The target was a flavodoxin-like domain-containing protein from Verrucomicrobiales.

Target sequence: MRINDSILILYASQTGTAEDLAKDTEEQLVELGYIVRCLDCYDTNPTFLREHKTCILIASTWADGDPPDDAETFYNDLENNKNLDLSHLRFAVFGLGDSAYEQFNECGKNFDRMLKERGGSRILPRVDCDVDMDAPFDQWVKNLTKRLAIDIVGHC

Starting minibinder sequence: PLSLAERIREIRRESRRRLQAALRKAREKGGTKKPPPKDVVRQIRRPEKAKRAAAILRAIRESEQ

The predicted pose of the binder on its target:
Amino acid sequence: MRINDSILILYASQTGTAEDLAKDTEEQLVELGYIVRCLDCYDTNPTFLREHKTCILIASTWADGDPPDDAETFYNDLENNKNLDLSHLRFAVFGLGDSAYEQFNECGKNFDRMLKERGGSRILPRVDCDVDMDAPFDQWVKNLTKRLAIDIVGHC
Amino acid sequence: PLSLAERIREIRRESRRRLQAALRKAREKGGTKKPPPKDVVRQIRRPEKAKRAAAILRAIRESEQ
């Protein structure tokens, strides 16, 4: 297995909003010189996480706290593979929800917990974002880029 | 004036606002706290994606003037 220097962005999207935020994040990181791979959870699986140092996960929650339809397999495979070792992985989760529903941001909360339980290290606290997302997302990207710059380890 | 990157980010922000408004309207039409049917979501999402892509492409073309 090969660990890639590129930043992995995964999105779990029902309405397209999480996808758009993921693409927006990708464009901002590429503009800053990072190598980025942006994928729908539909198009990959949890073992792919072992191939990257850094994963950014942007996930919406659907009715009753469910993951988006296209992310269901990825979500269940991660949940069921309790032996997946992610101790190499740095991650941040940006959750999208709607506080009009009882299960606010449950999918993002569960992803964050599962990545941590498998040994991953958070580079930012999880965000539980409501429908008014512009300001929280802009601040989160600012925090993300600041954290990524700080994580460059120098010997001097 | 805004850089191309700033213009693209604004186009995406406007697109997200329109999408959220349309999805909220569809939910309210259903009268409960249920999400809209999946085919309705697709009917709302598909044209917005096309409109966003066209706006981004137009911004790129204009920046090359």
């Amino acid at each position: 297995m090969r660990i890639n220097d590129s930043i992995l962005i995964l999105y779990a999207s029902q309405t397209g909003t999480a996808e758009d935020l993921a693409k927006d994040t990708e464009e901002q990181l590429v503009e800053l010189g990072y190598i980025v791979r942006c994928l729908d959870c539909y198009d990959t699986n949890p073992t792919f996480l072992r191939e990257h140092k850094t994963c950014i996960l942007i996930a919406s929650t659907w009715a009753d706290g469910d993951p988006p339809d296209d992310a269901e397999t990825f979500y269940n495979d991660l949940e069921n593979n309790k032996n997946l070792d992610l101790s190499h992985l740095r991650f941040a989760v940006f959750g999208l929800g709607d506080s009009a529903y009882e299960q606010f941001n449950e999918c993002g909360k569960n992803f964050d917990r599962m990545l941590k339980e498998r040994g991953g290290s958070r580079i930012l606290p999880r965000v539980d974002c409501d429908v008014d997302m512009d300001a929280p997302f802009d601040q989160w990207v600012k925090n993300l880029t600041k954290r990524l710059a700080i994580d460059i380890v120098g010997h001097c | 004036p805004l850089s191309l990157a700033e213009r693209i980010r604004e186009i995406r922000r406007e697109s997200r606002r329109r999408l959220q408004a349309a999805l909220r309207k569809a939910r309210e039409k259903g009268g409960t706290k249920k999400p809209p049917p999946k085919d309705v979501v697709r009917q709302i999402r598909r044209p917005e994606k096309a409109k966003r892509a066209a706006a981004i492409l137009r911004a790129i073309r204009e920046s090359e003037q």

All structures and effects on binding described here were computed, and none was measured.

The first variant changed binder lysine 34 to leucine, a substitution predicted to be deleterious. Lys34 lay in the loop between the binder's two helices and only grazed target Tyr101. With leucine, no reliable binding pose was obtained, which so marginal a contact did not explain. The starting design remained the template, the best design so far and the basis for the next variant.

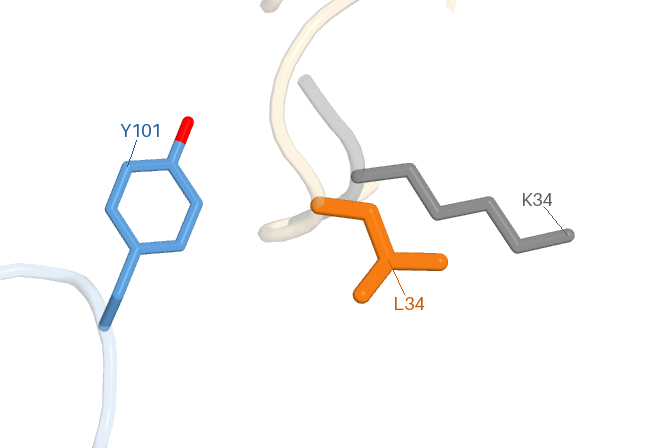
Lysine 34 to leucine near target Tyr101, with the old side chain in gray, the new one in orange and target residues in blue. These views use one predicted model apiece and draw its polar contacts as dashes; the text goes by what most predictions agree on, which may be fewer bonds.

Substituting lysine 38 to valine in the second helix was predicted to be strongly deleterious. Lys38 had packed against target Asp69 and formed a salt bridge with it, whereas the variant could not be placed on the target with confidence. Valine is short and uncharged, so loss of the ion pair was a likely cause.

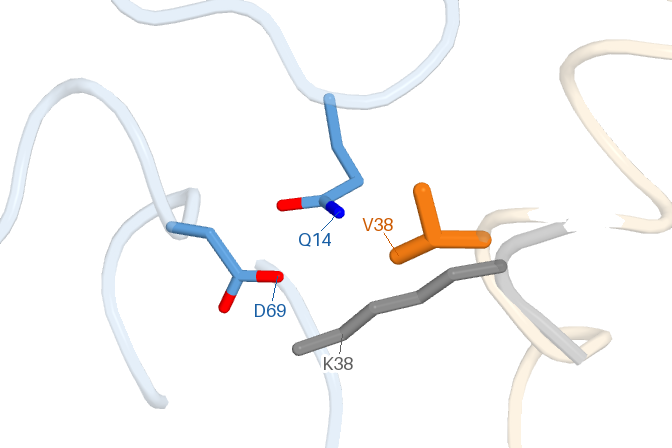
Lysine 38 to valine, with target Gln14 and Asp69.

Arginine 27 to glutamate, in the first helix, was predicted to be deleterious. The arginine had paired with Asp98 and rested against Tyr101, both in a target loop. No dependable complex emerged with glutamate, probably because the charge reversal replaced attraction to Asp98 with repulsion.

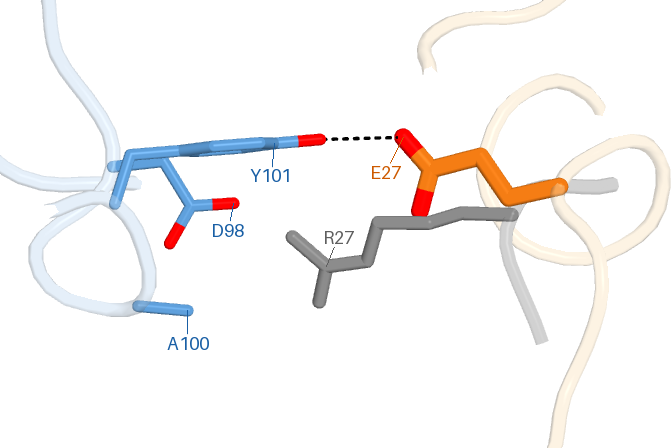
Arginine 27 to glutamate, with target Asp98, Ala100 and Tyr101.

Changing arginine 17 to lysine, also in the first helix, was predicted to be beneficial. Arg17 had formed a salt bridge with target Asp134, while Lys17 made only glancing contact with it. The weaker contact did not account for the gain, but it suggested that this bridge was dispensable, perhaps because binder Arg16 also paired with Asp134 in the starting design. The variant became the template.

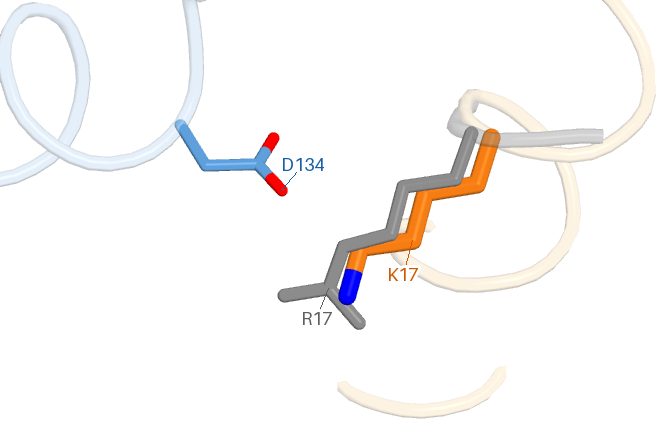
Arginine 17 to lysine, with target Asp134.

A strongly deleterious effect was predicted for valine 41 to threonine. From the second helix, Val41 had packed against the target loop residues Thr15 and Trp62, and the variant had no well-defined pose. Threonine has nearly the same shape but carries a hydroxyl in place of a methyl group, which suggested that the site needed a nonpolar surface. Valine was retained.

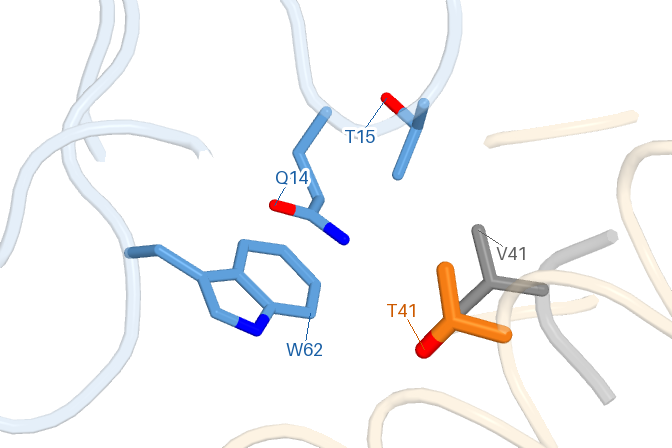
Valine 41 to threonine, with target Gln14, Thr15 and Trp62.

Proline 36 to tryptophan was predicted to be highly deleterious. This loop proline had made only slight contact with target Trp62, and its replacement left the binding mode uncertain. The lost contact was too small to explain the effect. Proline restricts the backbone, however, so the loop may have lost its shape or lacked room for an indole ring.

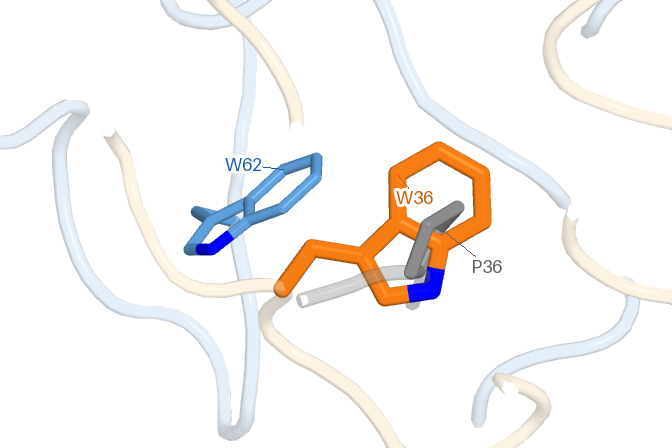
Proline 36 to tryptophan near target Trp62, with the variant laid onto the earlier design's pose.

Replacement of lysine 49 with leucine in the second helix was predicted to be strongly deleterious. Lys49 had formed a salt bridge with target Glu19, whereas leucine made no persistent contact. Elsewhere, binder Arg12 lost its salt bridge to target Asp20 and its packing on target Asp20 and Asp24. Binder Lys17 gained a bridge to Asp134, and binder Arg45 a hydrogen bond to the Thr15 backbone, but these evidently did not compensate. The ion pair with Glu19 may therefore have helped to position the binder as a whole.

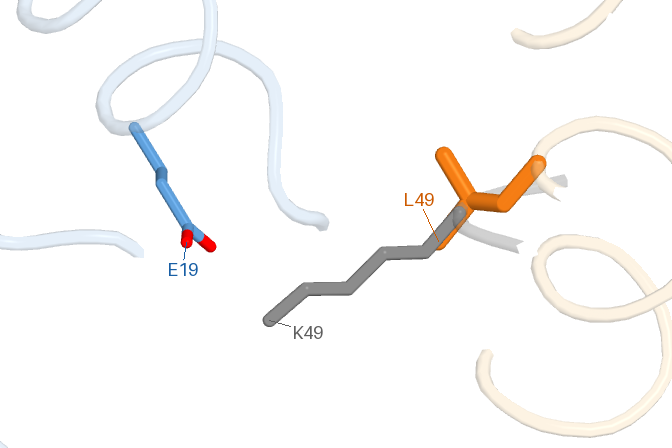
Lysine 49 to leucine, with target Glu19.

For glutamine 20 to histidine, the predicted effect was strongly deleterious. Binder Gln20, in the first helix, had lain against target Met133, and the histidine variant could not be docked reliably. A rigid imidazole ring may have been unable to follow the target surface as the flexible glutamine did. The template was unchanged.

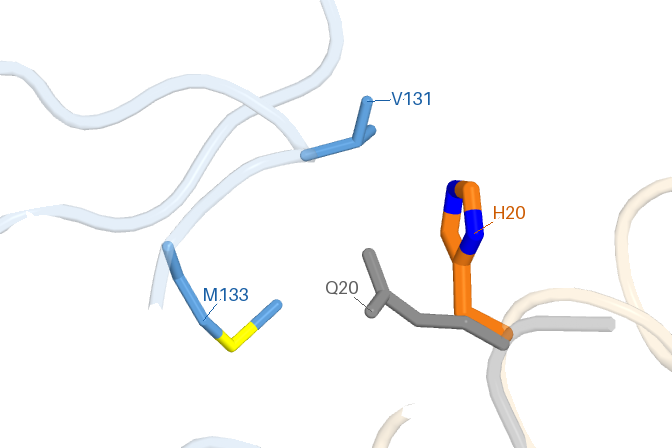
Glutamine 20 to histidine, with target Val131 and Met133.

Arginine 27 to lysine was predicted to be beneficial. In the template, Arg27 had a salt bridge to target Asp98 and both hydrogen-bonded to and packed against target Tyr101. Lys27 kept the salt bridge and gave up the tyrosine contacts. Together with the glutamate variant, this implied that positive charge near Asp98 was the important feature, although the contacts did not show why lysine surpassed arginine. Lys27 joined Lys17 in the template.

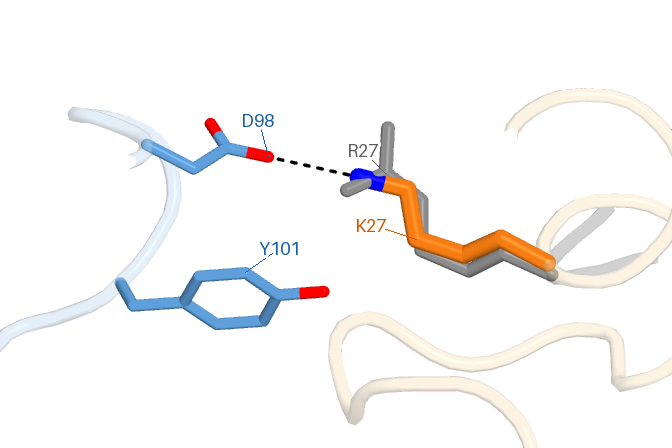
Arginine 27 to lysine, with target Asp98 and Tyr101.

In the connecting loop, lysine 33 to proline was predicted to be severely deleterious. The backbone of Lys33 had formed a hydrogen bond with target Tyr101, and no credible pose was found after the substitution. Proline lacks an amide hydrogen and permits few backbone angles, so it may have disrupted that bond or distorted the surrounding loop.

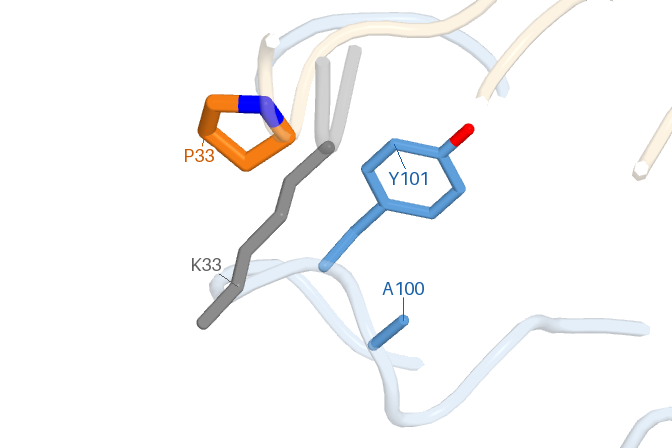
Lysine 33 to proline, with target Ala100 and Tyr101.

Shortening glutamine 20 to alanine was predicted to be strongly deleterious. In the current template, binder Gln20 hydrogen-bonded to the backbone of target Val131 as well as packing on Met133. A methyl side chain cannot form that bond and offers little surface for packing, and the variant had no settled position on the target. Since histidine had also fared poorly, the site appeared to need glutamine's combination of reach, flexibility and a terminal amide.

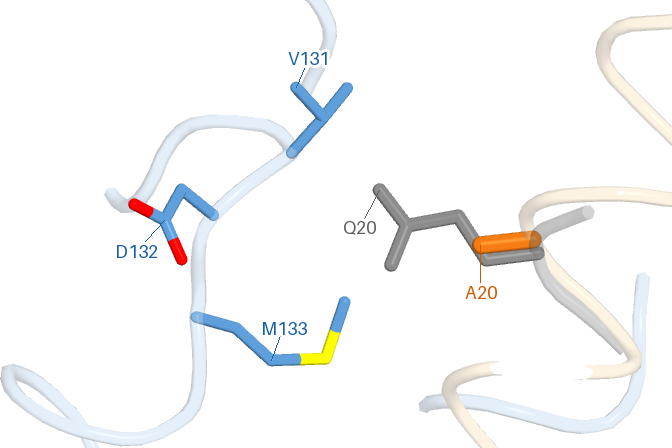
Glutamine 20 to alanine, with target Val131, Asp132 and Met133.

The variant carrying lysine 49 to asparagine was likewise predicted to be strongly deleterious. In place of a complex with Lys49 bridged to target Glu19, it gave no trustworthy pose. Neither nonpolar leucine nor polar asparagine could stand in for lysine, which pointed to a need for a long, positively charged side chain.

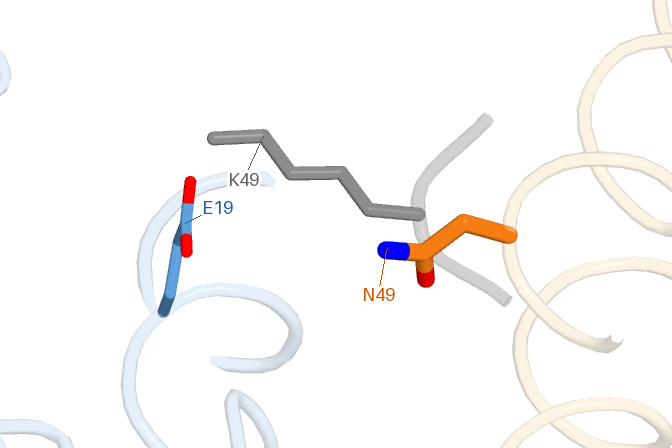
Lysine 49 to asparagine, with target Glu19.

Exchanging arginine 12 for lysine in the first helix was predicted to be highly deleterious. Arg12 had lain along a target helix, packing on Asp20, Lys23 and Asp24 and forming salt bridges with Asp20 and Glu27. The lysine variant lacked a reliable binding mode despite having the same charge. Arginine's broad guanidinium group can engage separate carboxylates at once, which lysine's compact amino group probably could not do here. The exchange favored at positions 17 and 27 thus did not extend to position 12.

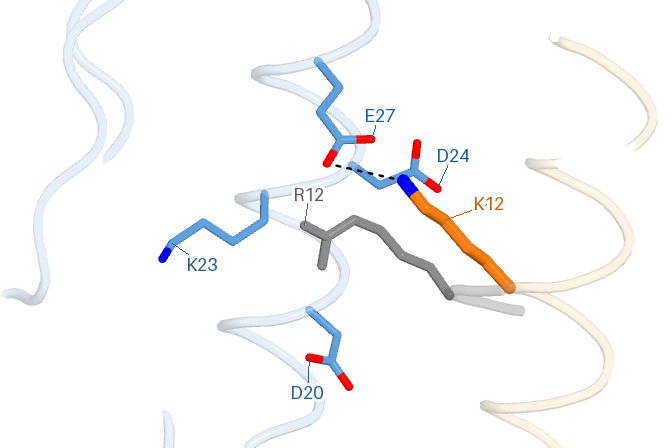
Arginine 12 to lysine, with target Asp20, Lys23, Asp24 and Glu27.

Valine 41 to leucine was predicted to be strongly deleterious. Valine had fitted against target Thr15 and Trp62, but with leucine the placement of the binder became uncertain. Because leucine is also nonpolar, hydrophobicity alone seemed insufficient, and its extra length and different branching may have crowded the site. Val41 stayed in the template.

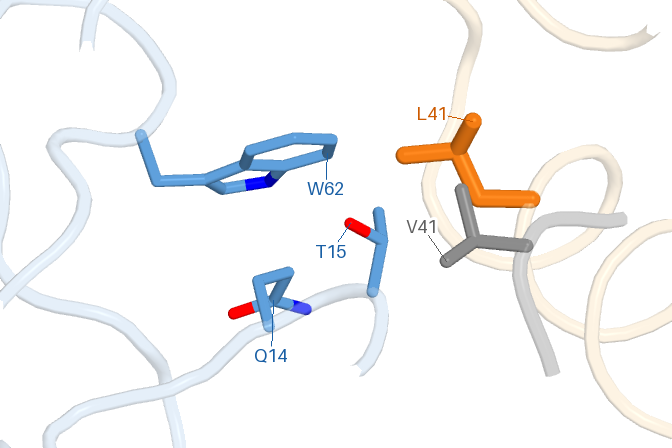
Valine 41 to leucine, with target Gln14, Thr15 and Trp62.

A beneficial effect was predicted for proline 47 to threonine in the second helix. Neither residue made lasting contact with the target. Elsewhere, binder Arg45 gained packing on target Ser13, and the backbone hydrogen bond from binder Lys33 to target Tyr101 disappeared. Proline interrupts helical hydrogen bonding, so its removal may have let the helix seat Arg45 more favorably. The tolerated loss of the Lys33 bond also suggested that proline at position 33 had acted mainly through loop shape. Thr47 was carried into the template.

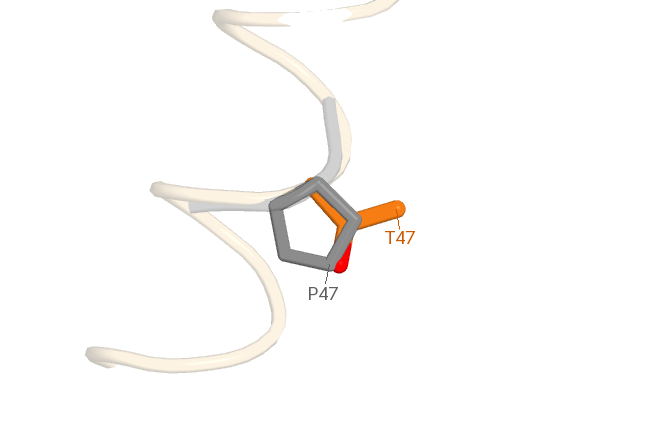
Proline 47 to threonine, with no target residue close enough to be drawn.

Enlarging valine 41 to tyrosine was predicted to be strongly deleterious. Val41 still packed on target Thr15 and Trp62 in the template, whereas the tyrosine variant yielded no convincing complex. The aromatic ring was probably too large for the space. Taken with threonine and leucine, this indicated a site sensitive to both size and polarity.

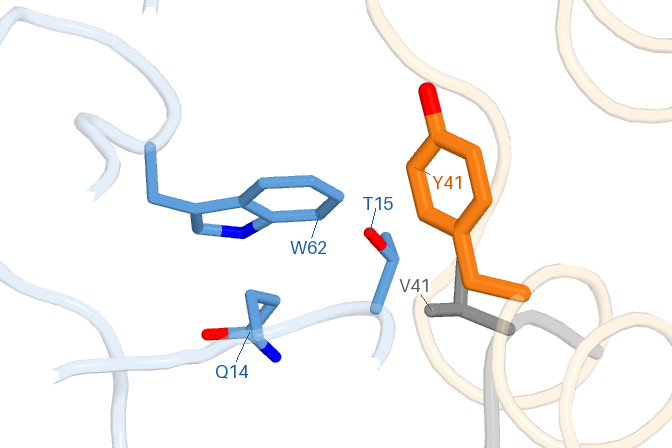
Valine 41 to tyrosine, with target Gln14, Thr15 and Trp62.

Arginine 52 to histidine, in the second helix, was predicted to be deleterious. Arg52 had packed on target Asp20 and formed a salt bridge with it, while the shorter, mostly uncharged histidine only brushed target Glu27. Binder Arg13 and Arg16 lost their bridges to Asp138 and Asp134, respectively, and Arg12 no longer packed on Asp20. Binder Gln20 gained a hydrogen bond to target Thr17, and binder Lys49 gained packing on Glu19 but came close to the like-charged target Lys23. These changes suggested that the binder shifted once Arg52 no longer held Asp20, and the substitution was not kept.

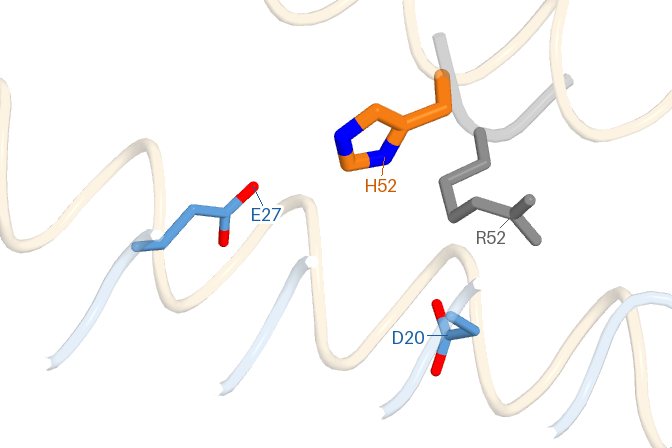
Arginine 52 to histidine, with target Asp20 and Glu27.

The best design overall combined arginine 17 to lysine, arginine 27 to lysine and proline 47 to threonine. Their cumulative effect relative to the starting design was predicted to be strongly beneficial, and the interface was modelled with confidence.

Final minibinder sequence: PLSLAERIREIRRESRKRLQAALRKAKEKGGTKKPPPKDVVRQIRRTEKAKRAAAILRAIRESEQ

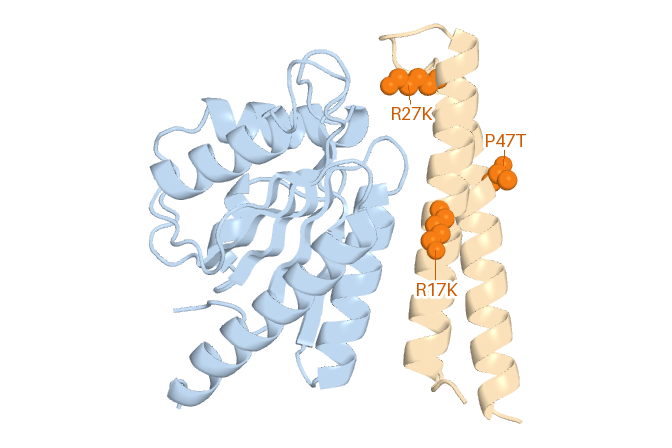
The final complex, with the target in pale blue, the binder in pale orange and the side chains that differ from the start as orange spheres.

Against this acidic target surface, the predictions favored long, positively charged binder side chains. Substitutions supported Arg12 facing target Asp20 and Glu27, Lys27 facing Asp98, Lys38 facing Asp69, Lys49 facing Glu19 and Arg52 facing Asp20. Other binder arginines contributed to the modelled interface but were not varied: Arg9 paired with Glu31, Arg13 with Asp138, and Arg16 with Asp20, Asp24 and Asp134. Arg45 paired with Glu19 and hydrogen-bonded to the backbone of target Ser13 and Gln14. Arginine was preferred at position 12, where it spanned separate carboxylates, and lysine at positions 17 and 27.

Among uncharged residues, the predictions favored a small, nonpolar valine at binder position 41 against target Thr15 and Trp62, and glutamine at position 20 reaching the target Val131 backbone. Binder Leu19, Leu23 and Pro35, also unvaried, supplied further packing around target Thr15 to Thr17, Trp62 and Ala63. Threonine was preferred to proline at position 47 within the second helix. The changes to avoid were removing or reversing the charges that faced target carboxylates, adding bulk or polarity at position 41, shortening or stiffening the side chain at position 20, and altering the binder loop at Lys33, Lys34 or Pro36, even where its contacts with the target looked slight.